Design review of a minibinder for an Acetobacteraceae helix-turn-helix regulator

A glutamate stands out among the leucines and alanines of this site, its negative charge exposed beside a hydrophobic patch. It belongs to the target, a helix-turn-helix transcriptional regulator from Acetobacteraceae, here paired with a three-helix minibinder of 76 residues. Every structure and outcome below is a computed view of the interface, and none was measured in a laboratory.

Target sequence: MSLATRLRTLREHATLGQAEVAAALDVSIPTVSEWESGKKKPSRHRIPALARLFGVSTDYLLSGQELRLPDRDENGEEESLVALYRAADREVKIAVMTLLRAASDKN

Starting binder: SKKRKALLEELDRELEEFIEKELSDNGVSDEVVRRPKRRAVRAVKRARRRSGSALDAVTARNLLKQAVKIAVRLLN

That glutamate is the target's E20. In the starting model, the binder's first helix lay beside it, and the second ran along the target's last helix. The third stretched from the target's A24 and L53 past L84 to L100. Each step altered the best design so far and was compared with it.

Step 1. L55->K replaced a leucine in the binder's third helix that packed against the target's A24, A49 and L53. The prediction was a much worse binder, and the change was dropped. No reliable pose emerged. Lysine probably put a charge where this nonpolar patch needed covering, close to the target's positive R52.

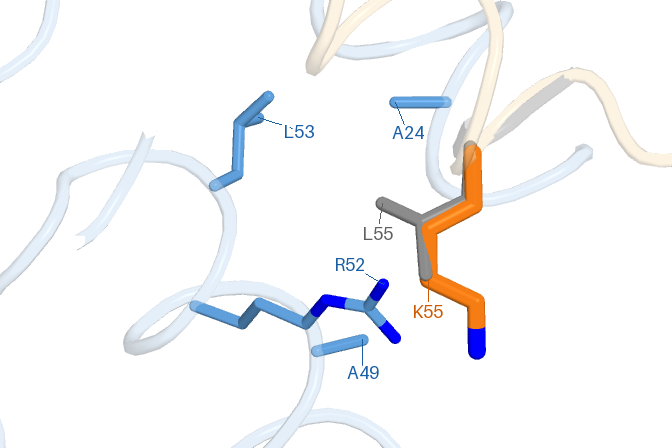
L55->K beside target A24, A49, R52 and L53, with the old side chain gray, the new one orange and target residues blue. Dashes in these pictures mark polar contacts in a single prediction; some don't hold up in repeat predictions, and the text doesn't count them.

Step 2. A40->T/K65->I/V68->L involved the second and third helices. A40 rested on the target's A95, K65 formed a salt bridge with target E20 and a hydrogen bond to the T15 backbone, and V68 grazed target L99 and L100. Bearing these substitutions, the binder was predicted to bind far less strongly, and they were discarded. Its placement became uncertain. Crowding and the loss of polar contacts were both plausible, but no single change could be blamed.

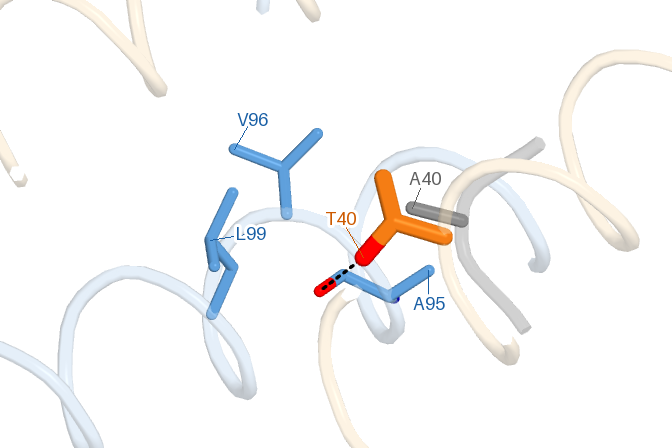
A40->T with target A95, V96 and L99.

Step 3. V33->A shortened a second-helix residue that lay against the target's L99, A102 and A103. The modelled grip neither tightened nor loosened appreciably, and valine stayed. A33 made no lasting contact, but binder I19 reached target L99 and binder R39 met target I94 and A95, which may have compensated.

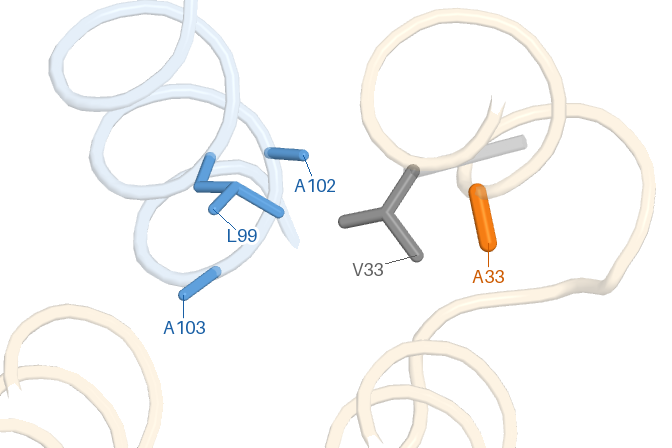
V33->A with target L99, A102 and A103.

Step 4. L7->I/R50->Q/V58->L altered all three helices. L7 touched the target's A19, R50 paired with its D89 and E91, and V58 sat among its L16, E20, A24 and L53. For this variant, the predicted strength of binding shrank sharply, and it was set aside. I7 moved to target E20, Q50 lost the salt bridges, and L58 left target L16 and L53. The larger leucine may have fitted poorly, though it was not tested alone.

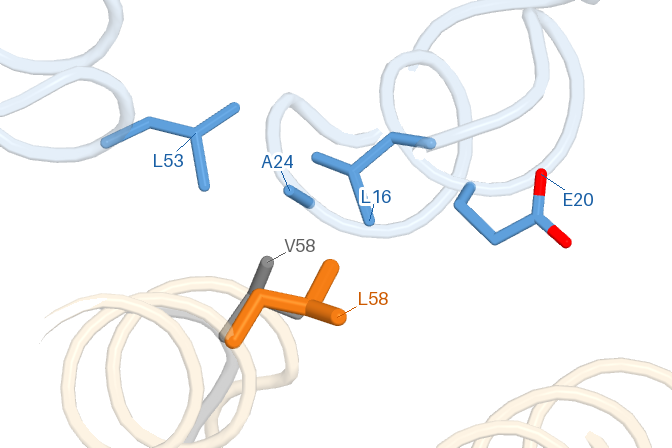
V58->L with target L16, E20, A24 and L53.

Step 5. V28->A/R46->Y/L55->A replaced a loop contact with the target's A103, a second-helix salt bridge to its E91, and the leucine over its A24, A49 and L53. Together they lowered predicted affinity greatly, and none was kept. The model found no dependable arrangement. Alanine would leave much of the patch under L55 uncovered, but the other changes could also have contributed.

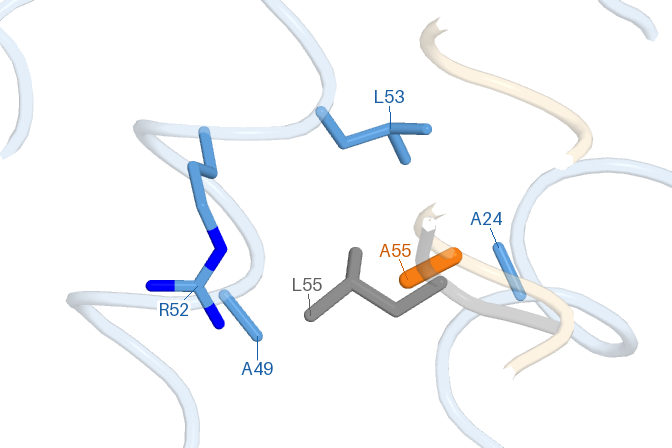
L55->A with target A24, A49, R52 and L53.

Step 6. In V32->K/R61->K/A71->Y, the old V32 skimmed the target's A102, R61 paired with its E20, and A71 hardly reached its L100. The result was a worse binder by prediction, and it was not carried forward. K61 kept the salt bridge, K32 hydrogen-bonded to the target's D105 backbone, and Y71 packed and hydrogen-bonded at target A103 and S104. These added contacts did not explain the decline.

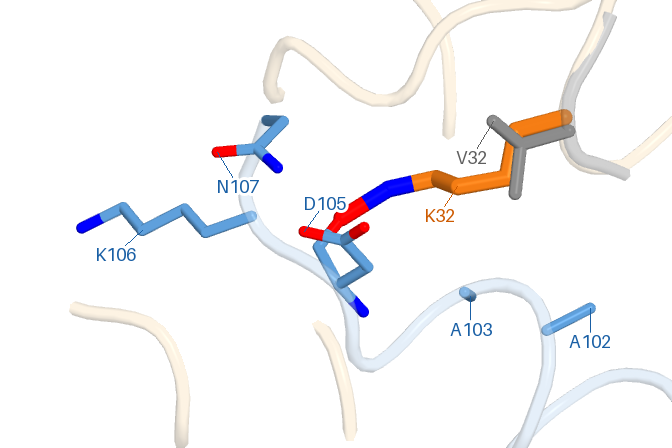
V32->K with target A102, A103, D105, K106 and N107.

Step 7. A43->V/L55->I/L75->N changed residues that packed, respectively, on the target's E91 and V92, its A24, A49 and L53, and its A103 and S104. With these substitutions the binder was expected to bind much less strongly, and they were rejected. No trustworthy pose remained. Isoleucine branches nearer the backbone than leucine, so shape might matter at binder position 55, although crowding by V43 or the polarity of N75 could also account for the loss.

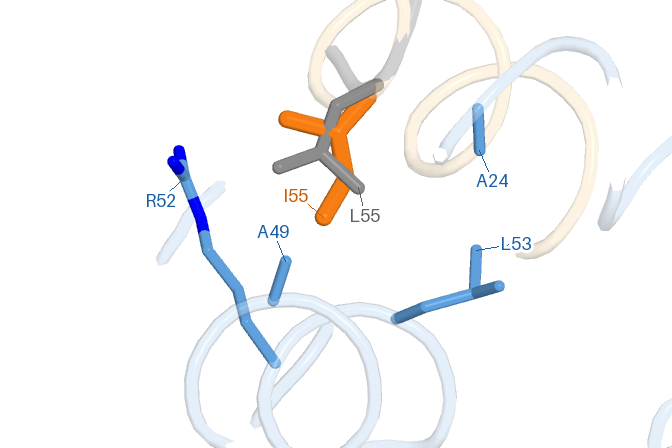
L55->I with target A24, A49, R52 and L53.

Step 8. L23->F enlarged a first-helix residue that only brushed the target's L99 and A103. The predicted grip tightened, and this became the best design so far. F23 packed against both residues, while binder V28 left target A103 and binder V33 left target A102. The ring probably bridged a gap to this hydrophobic face that leucine had left partly open.

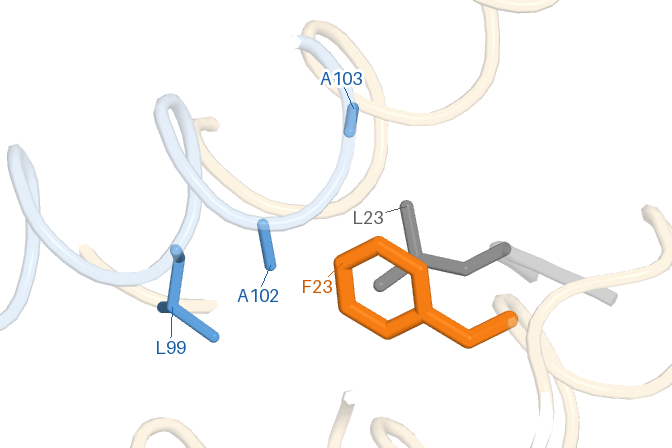
L23->F with target L99, A102 and A103.

Step 9. V32->I added a carbon to a second-helix residue at the fringe of the target's A102. For this variant, the computed strength of binding persisted at about the same level, and valine was retained. I32 still only skimmed that alanine, so the extra bulk apparently found little to cover.

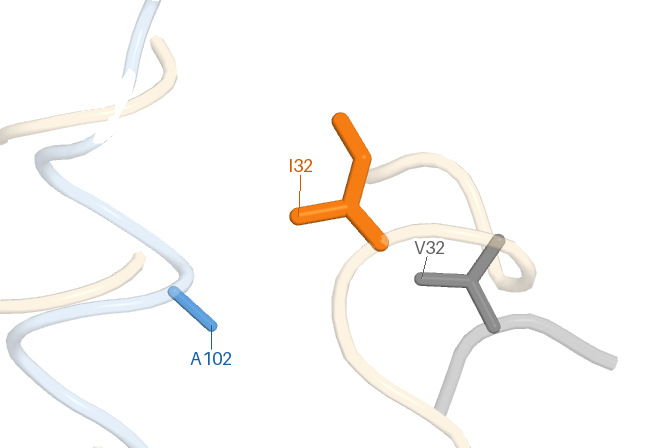
V32->I beside target A102, with the old binder laid onto the new pose.

Step 10. E14->R/K65->Y/Q66->S centered on the region around the target's E20. In the first helix, E14 held a like charge near it. In the third, K65 paired with it and touched target T15, while Q66 hydrogen-bonded to the backbone of target H13 and A14. The combination raised predicted affinity, and all three changes were carried forward. Y65 packed on target A14 and T15 and hydrogen-bonded to T15. S66 made only glancing contacts, R14 made no steady one, and binder R61 gave up its salt bridge to target E20. Relief of charge repulsion and new aromatic packing were both plausible causes, and could not be separated.

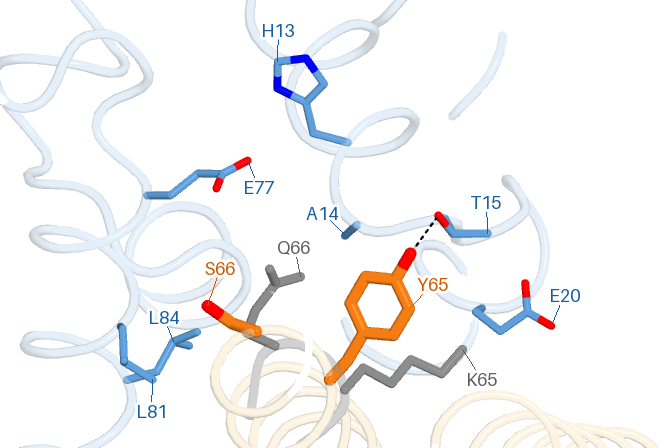
K65->Y/Q66->S with target H13, A14, T15, E20, E77, L81 and L84.

Step 11. R50->L replaced the second-helix arginine paired with the target's D89 and E91. The model indicated essentially no change in binding, and arginine stayed. L50 had no lasting contact with the target. The salt bridges may have been worth little because water competes well for exposed charges.

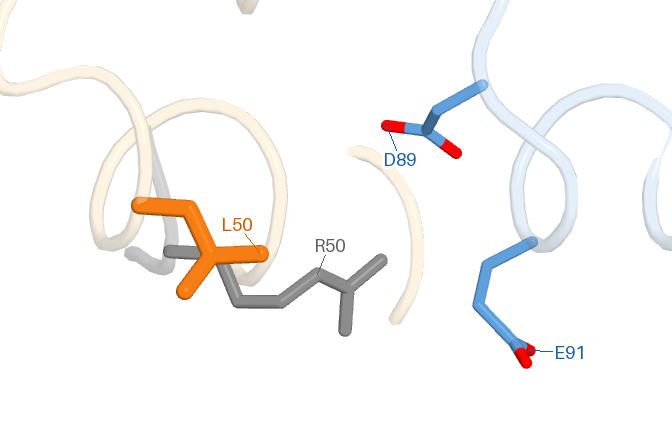
R50->L with target D89 and E91.

Step 12. L64->A trimmed a third-helix residue that packed on the target's V96. Bearing this substitution, the binder was predicted to bind less strongly, so leucine was kept. A64 scarcely reached V96, and contacts shifted along the binder's other helices. Alanine probably left a gap in the hydrophobic middle of the interface.

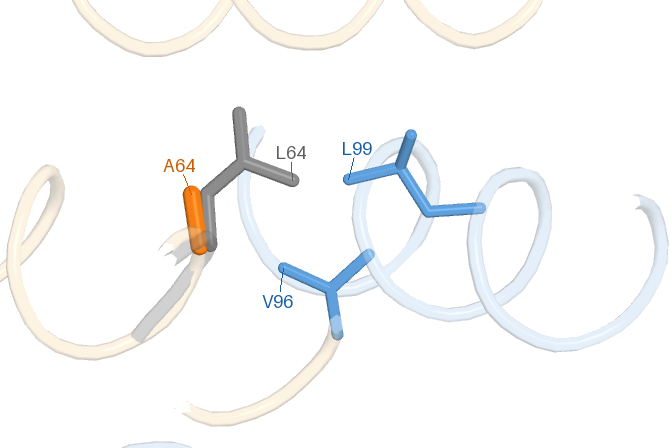
L64->A with target V96 and L99.

Step 13. R61->V replaced a third-helix arginine that by now lay across the target's L16 and hydrogen-bonded to the backbone of its A14 and T15. The modelled grip loosened greatly, and the change was dropped. V61 made no steady contact, and binder F23 lost its packing on target L99 and A103. Valine was probably too short to cover L16.

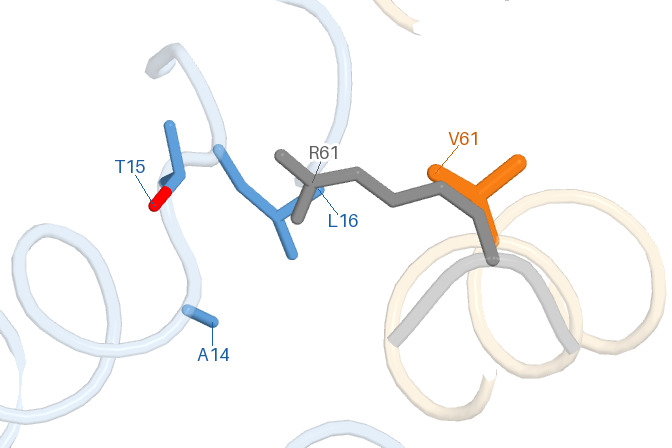
R61->V with target A14, T15 and L16.

Step 14. V58->T exchanged a methyl for a hydroxyl on the third helix, where valine packed against the target's L16, A24 and L53. For this variant, the expected strength of binding shrank steeply, and it was discarded. T58 kept those neighbors and also touched target E20, while binder L7 and L11 lost contacts nearby. With the shape so similar, the likely cost was burying a polar group in a nonpolar pocket.

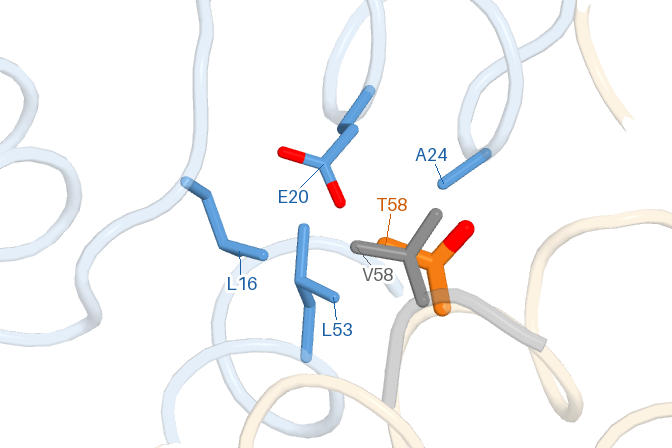
V58->T with target L16, E20, A24 and L53.

Step 15. K37->I replaced a second-helix lysine that made only faint contact with the target's L99. It lowered predicted affinity, and lysine stayed. I37 packed on L99 and binder D30 paired with target K106, but binder F23 lost its contact with L99. The isoleucine may have displaced a more useful partner for that leucine.

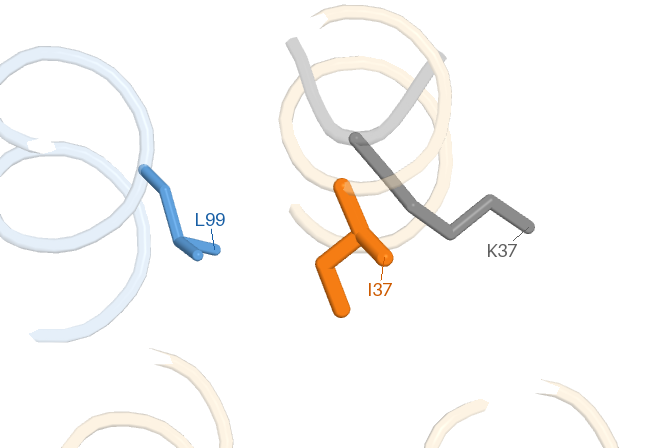
K37->I with target L99.

Step 16. A71->K lengthened a third-helix residue that fell just short of packing on the target's L100. The prediction was a better binder, and it became the best design so far. K71 lay along target L100, A103 and S104 and hydrogen-bonded to S104, while binder V28 regained target A103. Lysine probably suited this edge by offering a nonpolar stem and a polar tip. Tyrosine had also reached this edge in step 6, but its companion changes obscured its effect.

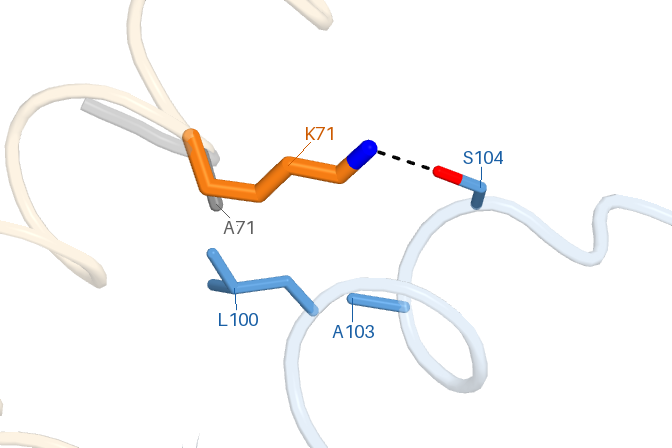
A71->K with target L100, A103 and S104.

Step 17. L7->H/F23->I/L63->M changed two residues in the first helix and one in the third. L7 touched the target's A19 and E20, F23 its L99 and A103, and L63 its L84, Y85 and V96. So altered, the binder was predicted to bind far less strongly, and the set was rejected. The model could not place it with confidence. Losing the ring gained in step 8 may have contributed, but the individual effects were unresolved.

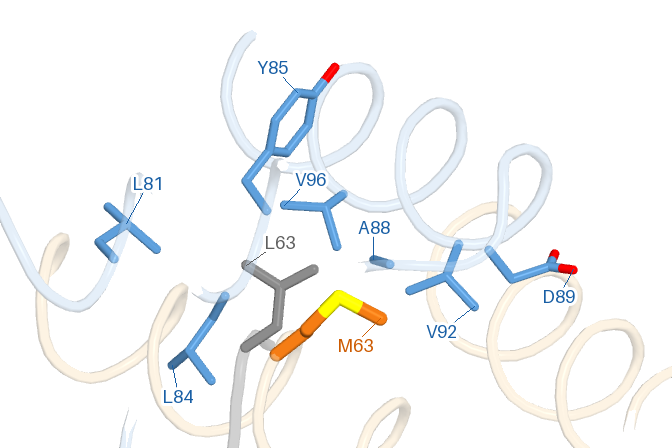
L63->M laid onto the earlier design's pose, with target L81, L84, Y85, A88, D89, V92 and V96.

Step 18. R61->F returned to the arginine that covered the target's L16 and bonded to the backbone of its A14 and T15. The computed grip stayed about as tight, and arginine was retained. F61 packed on L16 without those hydrogen bonds, while binder R14 picked up the target's T15 backbone. Alongside step 13, this suggested that reaching L16 mattered more than carrying a charge.

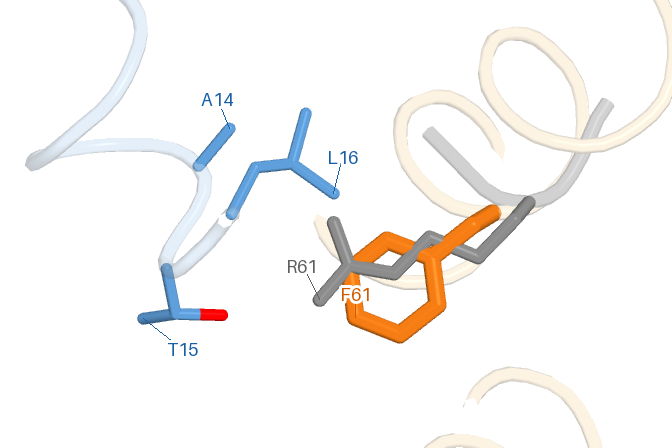
R61->F with target A14, T15 and L16.

Step 19. N62->D replaced a third-helix asparagine that hydrogen-bonded to the target's L53 backbone and packed on its L84. For this variant, the predicted strength of binding shrank drastically, and it was dropped. D62 still touched L84, but the hydrogen bond vanished, the pose shifted, and binder R4 and L7 lost their target contacts. Aspartate cannot ordinarily donate a hydrogen bond to a backbone carbonyl, and its charge was probably costly in this sheltered spot.

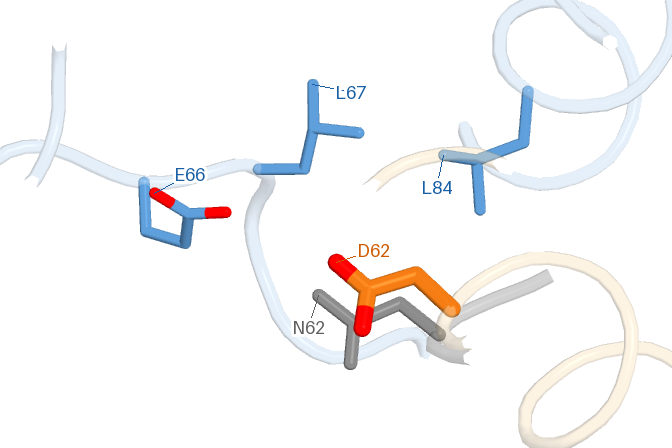
N62->D with target E66, L67 and L84, with the old binder laid onto the new pose.

The best design overall came from step 16 and carried E14->R/L23->F/K65->Y/Q66->S/A71->K. It was predicted to bind far better than the starting design, with a confidently modelled interface in which binder R14 now paired with target E20.

Final binder: SKKRKALLEELDRRLEEFIEKEFSDNGVSDEVVRRPKRRAVRAVKRARRRSGSALDAVTARNLLYSAVKIKVRLLN

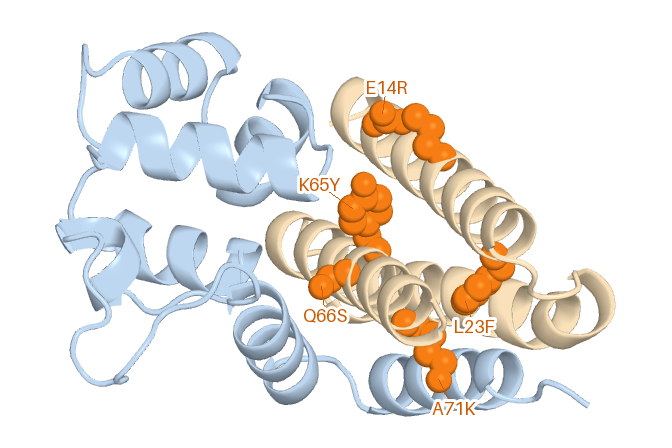
The whole final complex, with the target pale blue, the binder pale orange and side chains that differ from the start as orange spheres.

The predictions favored a binder anchored by its third helix. That meant leucine at binder position 55 and a compact, nonpolar valine at 58 over the target's A24 and L53 patch, asparagine at 62 to bond with the target's L53 backbone, and leucine at 64 against target V96. Binder position 61 needed enough reach to cover target L16, which arginine and phenylalanine both supplied. Farther along the site, the models favored phenylalanine at binder position 23 against target L99 and A103, and lysine at 71 reaching target S104. Near the target's E20 and T15, binder R14, Y65 and S66 were favored as a set.

Binder positions 32, 33 and 50 each tolerated a substitution with little predicted effect. The changes to avoid were lysine at 55, a hydroxyl at 58, a negative charge at 62, short side chains at 61 or 64, and isoleucine at 37, where an added contact came with weaker predicted binding.